The target was ThiS, a small sulfur carrier protein of thiamine biosynthesis, from Bacillota. The site spanned strands bearing Arg, Tyr, His, Met and Phe side chains, along with neighboring loops and the glycine-rich tail.

Target sequence: MVVEVRLYATLRRYTPTRPNGVITVEVPAGITVLDLVKKIEVDPTEIHLIMINGIGCELEKIICDGDRVGLFPPVGGG

Starting antibody Fv: VH: EVKLQESGPSLVKPSQTLSLTCSVTGDSVDDDLWSWIRQFPGNRLEYMGFVFDEDDNYYNPSLKSRISITRDTSKNQYYLDLNSVTTEDTAVYYCANLFTAYWGQGTTVTVSS VL: DIELTQSPATLSVTPGNSVSISCRASQSLQNSYGRQYLFWYQQKSHESPRLLIKYANELVSGIPSRFSGSGSGTDFTLSINSVETEDLAVYFCQQQRRVPFTFGGGTKLEIK

The two are predicted to dock like this:
């Protein structure tokens, strides 16, 4: 199955060839957000917020074909 | 540095649409998670929602279909539209950047007949 | 929604004394890695909120070291050691564990 992943702010460093941080990932059916995060080699401890199709979720959420997954880093706070 | 500035009417009549603009200097709207937060009389804070790409927004379910948050990257602005307002929507409205924890100075909106 | 309950609603303190503010969450704010999604804000009169503490116990750069945070799971504390007159404000906890993000009801600190 295919999912779109959008990496925000400092997480974009994980996709240096994609400056907008948007990648398409082919994955087996039935995987979790955590499995996806590991496949794209993002450190899960660097993720503050996860959104799928505009709905907040957990690392354990099972992903569906065609999902849009937004990954947001920790609050920096000045 | 990031600077956020709210603008819009200070008085809105019941049943009308409240429309606010947040103007951002220093950073692009494309790079951040841009939020609206309001503070009622008596200090209670409510997270209203944010915009995070061209087609995706998050809205607090308490506001249901009354809320719309949109952006215009060419102007480096984002907007709040709140439909069908009542006196209970009287509040100070803040725009805020979630990643850097910057807040605008706030704009007071009174809903009154 | 995750409800945050702050106590007390109001504190009155003589400068130089210490205070603690409690925030209790209706659900755990801890993720599977032990990170606590609890944040503390200060709001002075006629100002927007200012972040003091991120992730329960991480002091934000530029915030005086007399401020500290502690707690985990559902129970959290903001501590101010040796309160100064400039600390007159309302203090809010906020959770970012689950959307919608929610705030506590606030604790007003009065200096006397």

All structures and binding effects here came from computer models, and none was measured. Residues are numbered sequentially along each chain, and antibody residues are marked heavy or light. Each round was compared with the baseline, the best design up to that point.

Round 1 tested heavy p.Leu33Arg in CDR-H1, where leucine rested against target Phe72. The mutation was computed to be strongly unfavorable. No reliable pose emerged, but a long, charged side chain probably suits this nonpolar contact poorly.

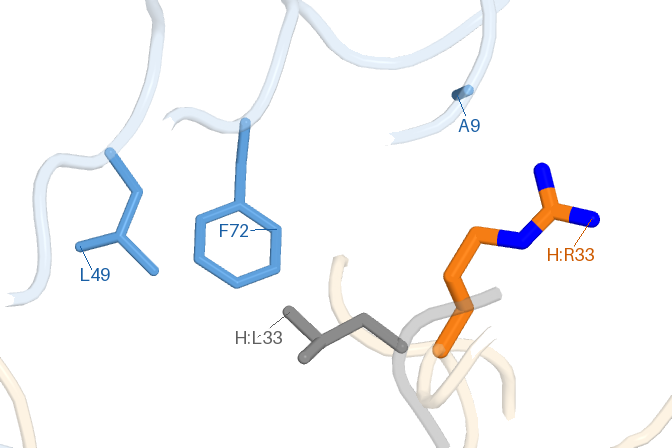
Heavy p.Leu33Arg near target Ala9, Leu49 and Phe72, with the old side chain gray, the new one orange and target residues blue. Here and below, any dashes link polar atoms that lie close in one sampled model; the text counts only contacts that most of the models share.

In round 2, light p.Tyr37Ser replaced a CDR-L1 tyrosine that lay against target His48 and hydrogen-bonded to the target Ile47 backbone. The calculation disfavored it. The pose was uncertain, though serine is plausibly too short to reach either residue.

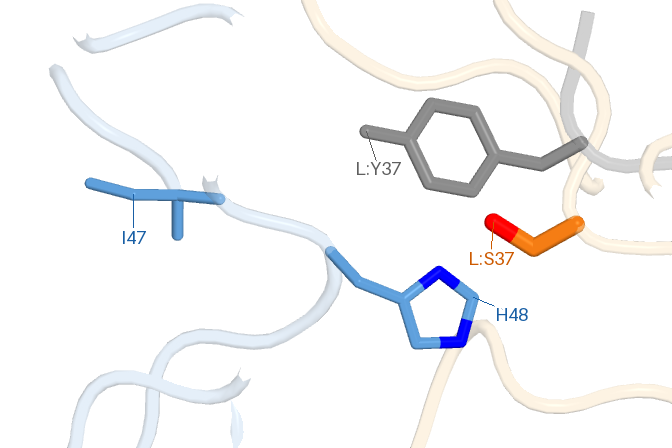
Light p.Tyr37Ser with target Ile47 and His48.

Round 3 tried heavy p.Tyr58Arg in CDR-H2, whose tyrosine leaned on target Met51. This was predicted to be harmful. The model gave no dependable pose, so any mismatch between a flexible cation and the methionine surface remains conjecture.

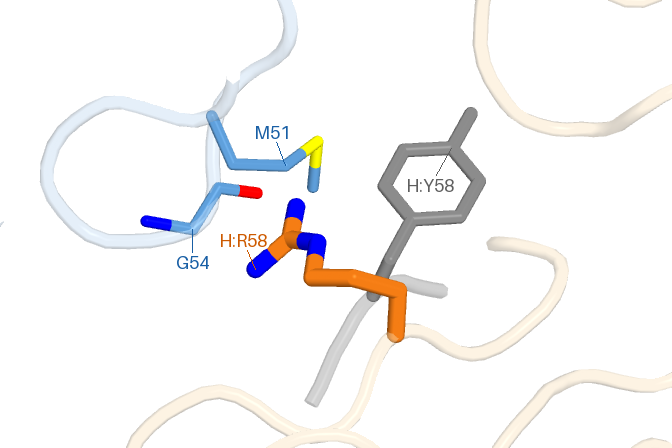
Heavy p.Tyr58Arg with target Met51 and Gly54.

Round 4 combined heavy p.Asp31Asn, at a salt bridge to target Arg12, with heavy p.Phe99Leu, at a CDR-H3 contact with target Phe72. The pair was computed to be favorable and became the baseline. Heavy Asn31 held Arg12 through a hydrogen bond, while heavy Leu99 settled against target His48, Pro74 and Val75. Leucine may fit better beside the tail, but neither mutation was tested alone.

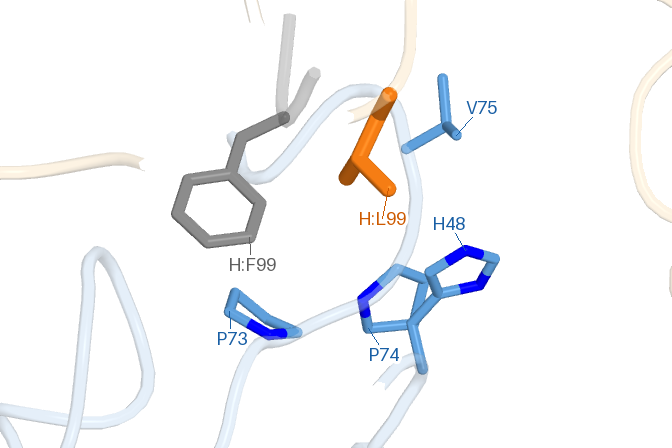
Heavy p.Phe99Leu with target His48, Pro73, Pro74 and Val75, the old binder overlaid on the new pose.

Round 5 paired heavy p.Asp32Ser with heavy p.Phe52Tyr. The aspartate had no stable contact, whereas the phenylalanine nestled among target Tyr8, Met51 and Phe72 and bonded to Tyr8 through its backbone. The calculation favored the pair, and both were carried forward. Heavy Ser32 only grazed the target. Heavy Tyr52 kept the ring's contacts and added a hydrogen bond to the target Gly54 backbone. That bond may have helped, as may new backbone bonds elsewhere, to target Ala9 and Gly76.

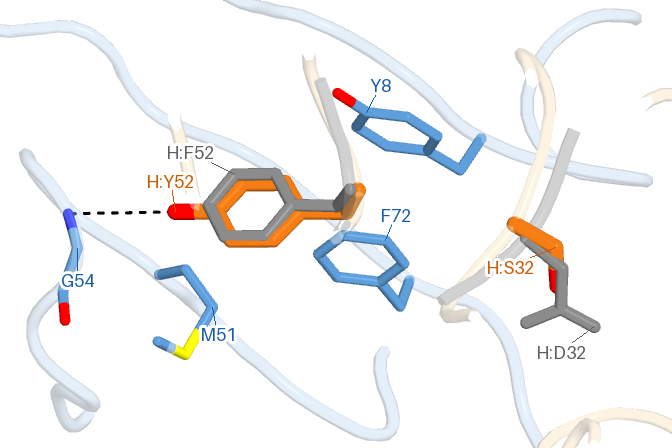
Heavy p.Phe52Tyr and p.Asp32Ser with target Tyr8, Met51, Gly54 and Phe72.

In round 6, heavy p.Tyr52Glu replaced that new tyrosine. It came with light p.Tyr55Asn in CDR-L2, where the ring touched target His48, Pro74 and Val75 and hydrogen-bonded to His48 and the Val75 backbone. Together they were predicted to be very harmful. No trustworthy pose resulted, and smaller polar groups presumably could not replace the aromatic surfaces.

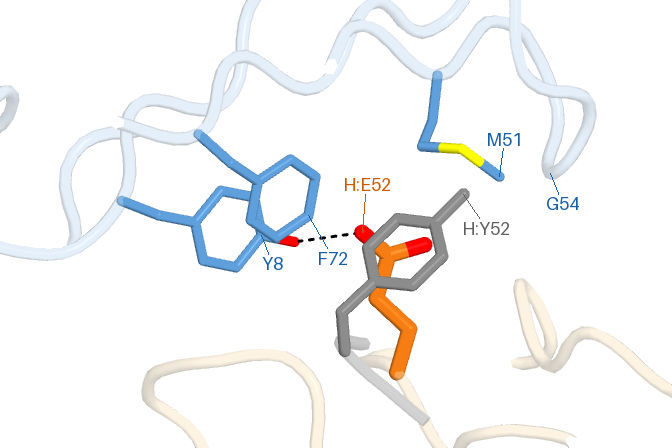
Heavy p.Tyr52Glu with target Tyr8, Met51, Gly54 and Phe72.

Round 7 made light p.Ser32Tyr, at a serine that brushed target Leu59 and Glu60, and light p.Tyr55His, at the tyrosine between target His48 and the tail. The calculation strongly disfavored this combination. Light Tyr32 gained no firm contact. Light His55 still met target Pro74 and Val75 but lost His48 and the hydrogen bonds, suggesting that a ring alone was insufficient.

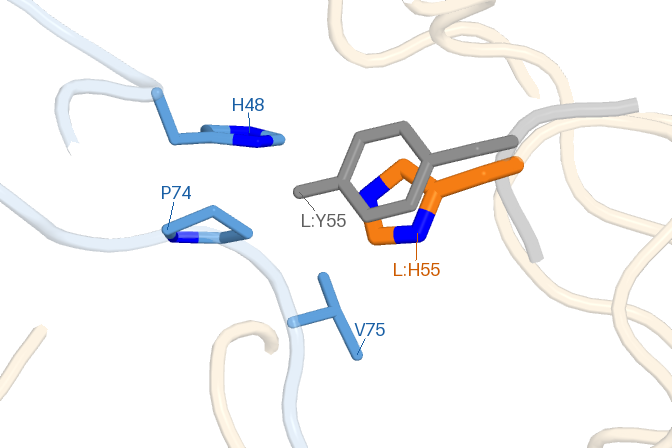
Light p.Tyr55His with target His48, Pro74 and Val75.

Round 8 joined heavy p.Tyr102Asn, which replaced a ring touching target Gly78, to light p.Tyr37Met, at the contact with target Ile47 and His48. The pair was predicted to be harmless but no better, so the baseline stayed. Heavy Asn102 lost its contact, and light Met37 lay against His48 without the backbone bond. Methionine's length may have preserved what serine could not.

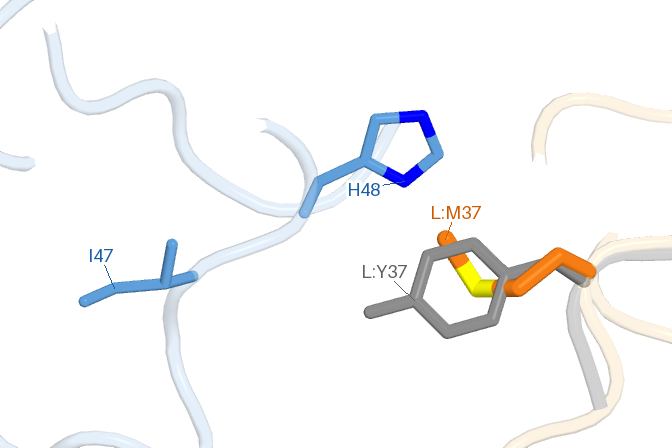
Light p.Tyr37Met with target Ile47 and His48.

Round 9 tested light p.Lys54Thr, at a framework lysine bonded to the backbone of target Val75 and Gly76. It was computed to be neutral and was not kept. Threonine scarcely reached Val75, so those bonds apparently added little, perhaps because water competes for them.

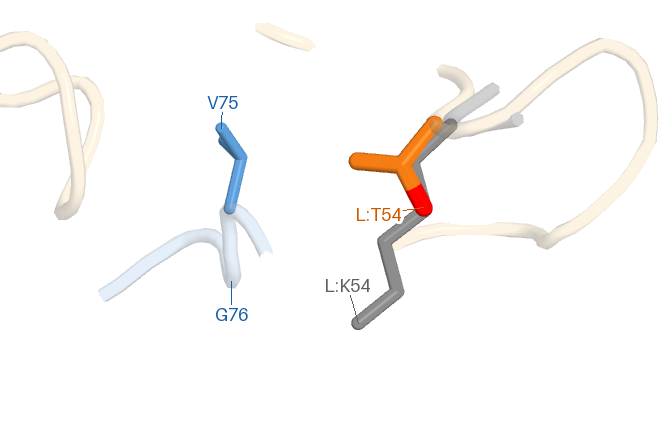
Light p.Lys54Thr with target Val75 and Gly76.

In round 10, heavy p.Tyr52Gly removed the ring among target Tyr8, Met51 and Phe72, while light p.Gln96Glu altered a CDR-L3 residue that touched and hydrogen-bonded to target His48. The result was computed to be highly unfavorable. Light Glu96 kept its contacts, but heavy Gly52 barely met Tyr8. The vacated space is a likely cause, although the added charge may also have mattered.

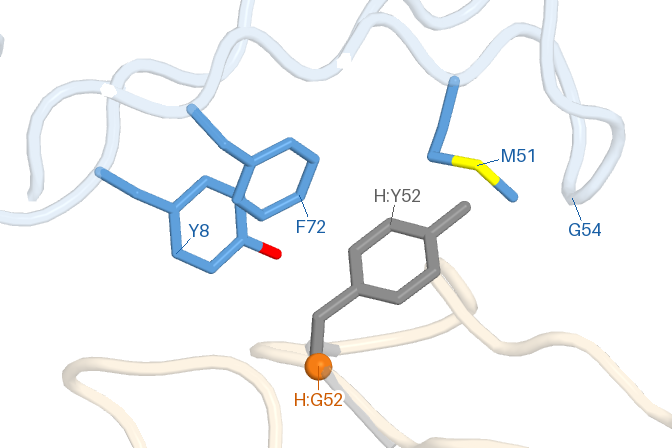
Heavy p.Tyr52Gly with target Tyr8, Met51, Gly54 and Phe72.

Round 11 introduced heavy p.Asp30Trp, where the backbone bonded to target Arg12, and light p.Phe39Val, where the ring contacted target His48 and Val75. The calculation disfavored them. Heavy Trp30 lay along Arg12 without the bond, and light Val39, probably too small, lost touch with the target. Either change could have been responsible.

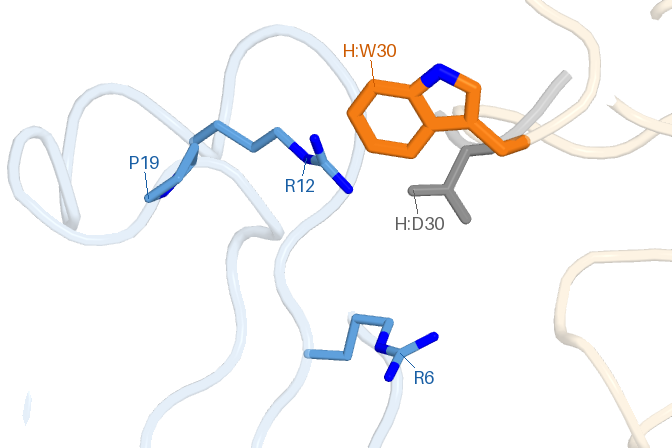
Heavy p.Asp30Trp with target Arg6, Arg12 and Pro19.

Round 12 changed only the tyrosine among target Tyr8, Met51 and Phe72, through heavy p.Tyr52Arg. This was predicted to be severely harmful. Arginine held Tyr8 but gave up Met51, Phe72 and Gly54, and it approached the like charge of target Arg6. Heavy Asp56 also lost its salt bridge to target Arg68. Lost packing and repulsion probably compounded each other.

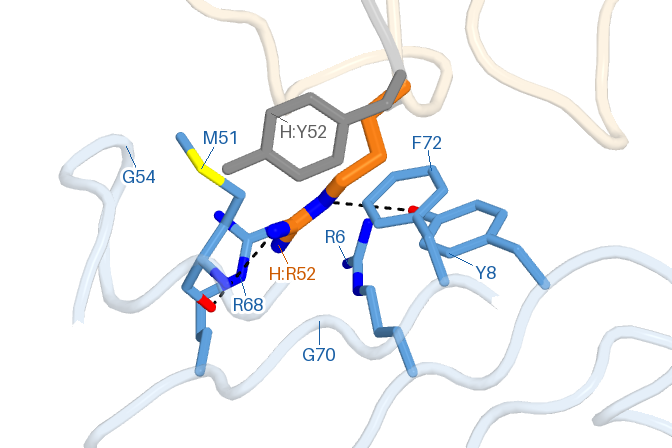
Heavy p.Tyr52Arg with target Arg6, Tyr8, Met51, Arg68 and Phe72.

Round 13 tried light p.Tyr55Ile, at the ring touching target His48, Pro74 and Val75. The calculation strongly disfavored it. Isoleucine made no lasting contact, implying that nonpolar bulk could not substitute for tyrosine's reach and hydroxyl.

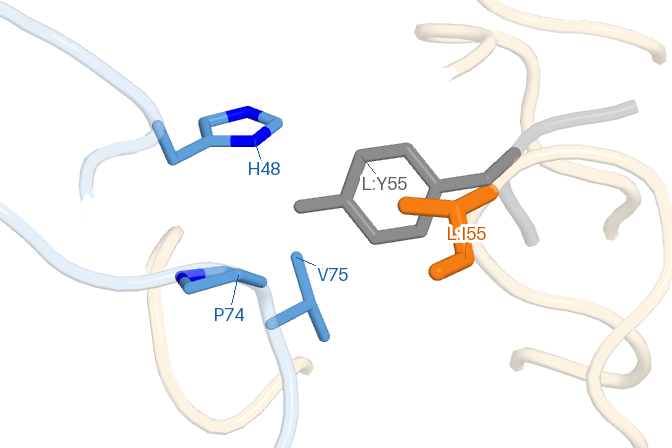
Light p.Tyr55Ile with target His48, Pro74 and Val75.

Round 14 coupled heavy p.Asp53Glu, at salt bridges to target Arg6 and Arg68, with light p.Gln96Gly, at the bond to target His48. The pair was computed to be very unfavorable. Heavy Glu53 kept Arg6 and bonded to target Tyr8 but lost Arg68, while light Gly96 hardly touched His48. Leaving the histidine less supported may explain much of this, though the effects were not separated.

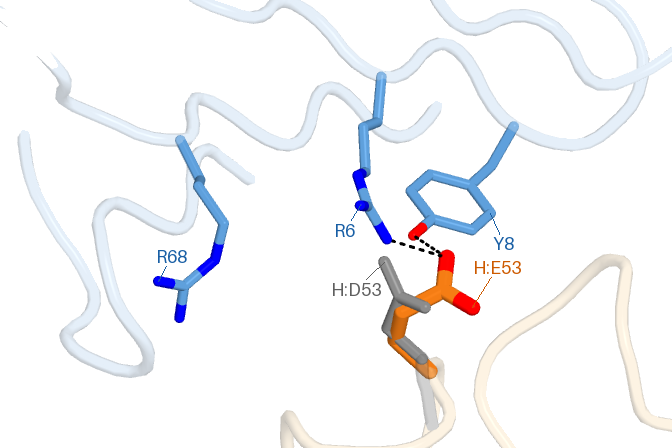
Heavy p.Asp53Glu with target Arg6, Tyr8 and Arg68.

Round 15 repeated heavy p.Asp30Trp beside target Arg12, now with light p.Phe39Trp at the contact with target His48 and Val75. The predicted harm was large. Light Trp39 kept only His48, and light Lys54 and Tyr55 lost backbone bonds to target Gly76 and Val75, respectively. Since round 11 shared the heavy mutation, tryptophan appeared worse than valine at light position 39, possibly by crowding the tail.

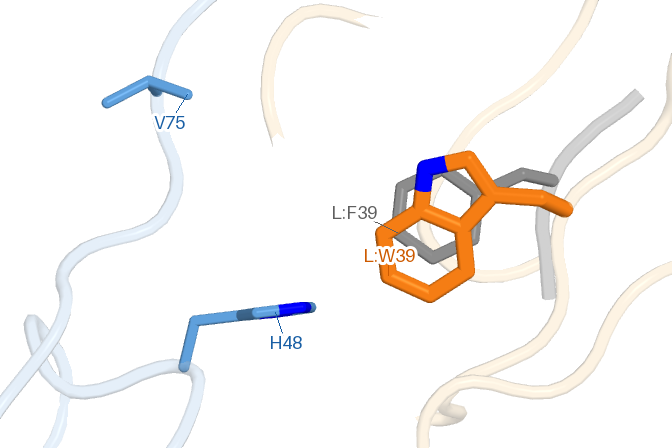
Light p.Phe39Trp with target His48 and Val75.

Round 16 tested heavy p.Tyr58His, at a tyrosine that by then only skimmed target Met51 and Gly54. It was predicted to be helpful and entered the baseline. Histidine's own contacts were equally faint and did not explain the gain. The smaller ring may have let the interface settle, since heavy Phe50 now reached target Leu49 and heavy Leu99 regained target His48.

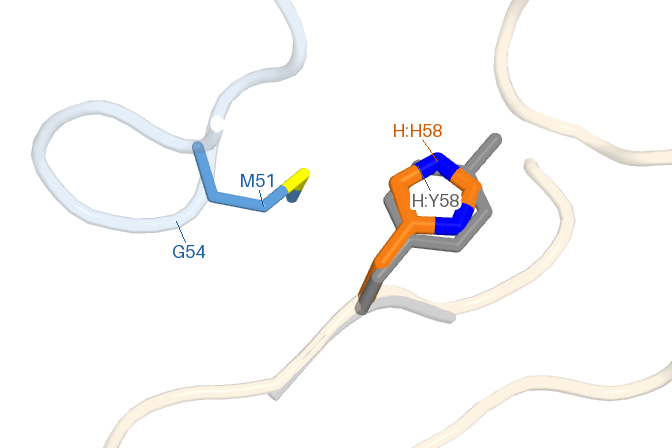
Heavy p.Tyr58His with target Met51 and Gly54.

In round 17, heavy p.Asp53Ser replaced a salt bridge to target Arg6, and light p.Tyr37Lys replaced the ring contacting target Ile47 and His48. The calculation favored the pair, making it the new baseline. Heavy Ser53 hydrogen-bonded to Arg6, light Lys37 ran along His48 and bonded to its backbone, and heavy His58 closed on target Met51. Lysine offers both length and a donor tip, but its share of the gain is unknown.

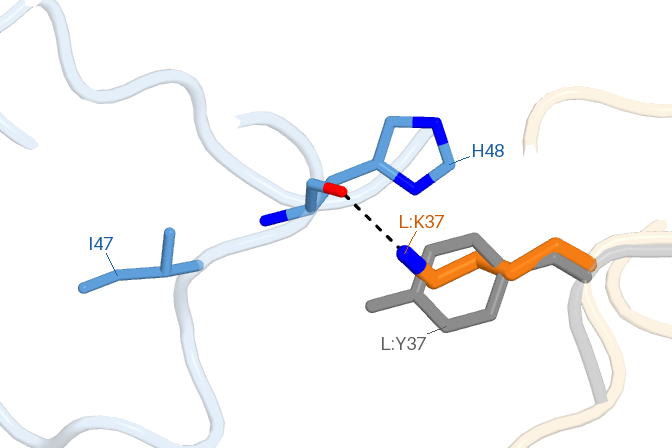
Light p.Tyr37Lys with target Ile47 and His48.

Round 18 combined heavy p.Leu99Phe, at a leucine now touching target Phe72 and backbone-bonded to target Gly76, with light p.Lys37Phe beside target His48. These were computed to be unfavorable. Heavy Phe99 added contacts with target His48 and Leu49, but light Phe37 lacked the backbone bond, and heavy His58 left target Met51. The added rings may have shifted the fit.

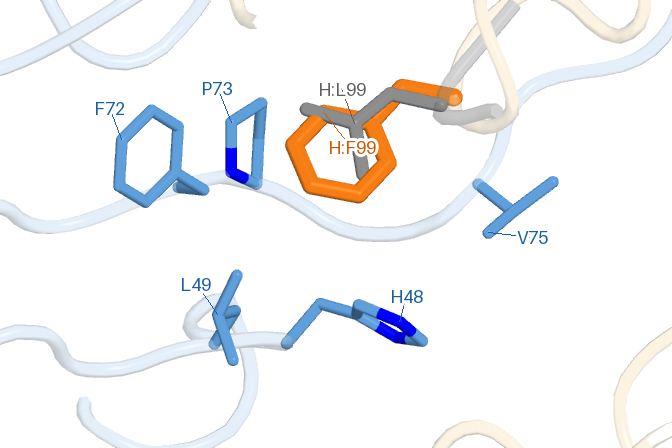
Heavy p.Leu99Phe with target His48, Leu49, Phe72, Pro73 and Val75.

The best design came from round 17 and was predicted to be far better than the start, with a confidently modelled interface. It carried heavy p.Asp31Asn, p.Asp32Ser, p.Phe52Tyr, p.Asp53Ser, p.Tyr58His and p.Phe99Leu, plus light p.Tyr37Lys.

Final sequence: VH: EVKLQESGPSLVKPSQTLSLTCSVTGDSVDNSLWSWIRQFPGNRLEYMGFVYSEDDNHYNPSLKSRISITRDTSKNQYYLDLNSVTTEDTAVYYCANLLTAYWGQGTTVTVSS VL: DIELTQSPATLSVTPGNSVSISCRASQSLQNSYGRQKLFWYQQKSHESPRLLIKYANELVSGIPSRFSGSGSGTDFTLSINSVETEDLAVYFCQQQRRVPFTFGGGTKLEIK

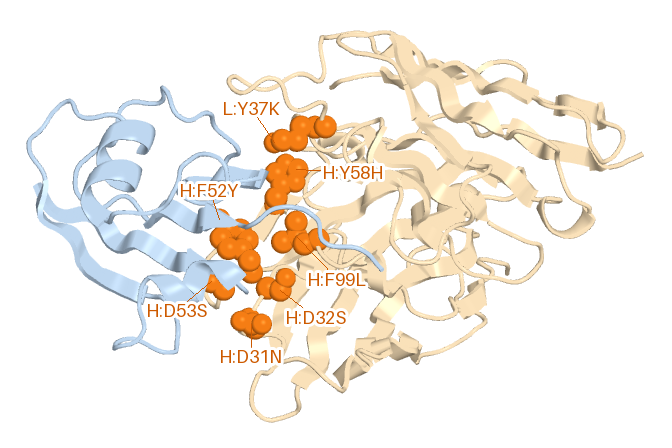
The final complex, with the target pale blue, the binder pale orange and side chains that differ from the start as orange spheres.

The predictions favor a binder that covers two patches of ThiS. Around target Tyr8, Met51 and Phe72, they favor tyrosine at heavy 52, leucine at heavy 33 and histidine at heavy 58. Around target His48 and the tail, they favor tyrosine at light 55, phenylalanine at light 39 and a long side chain such as lysine at light 37. The best design also kept light Gln96 bonded to His48 and placed heavy Leu99 by Phe72 and the tail.

At the rim, neutral hydrogen-bonding residues at heavy 31 and 53 served beside target Arg12 and Arg6, while heavy Asp56 and light Arg97 and Arg98 supplied salt bridges. The calculations argue against arginine at heavy 33, 52 or 58, against replacing heavy Tyr52 or light Tyr55, and against very short residues or oversized rings around target His48.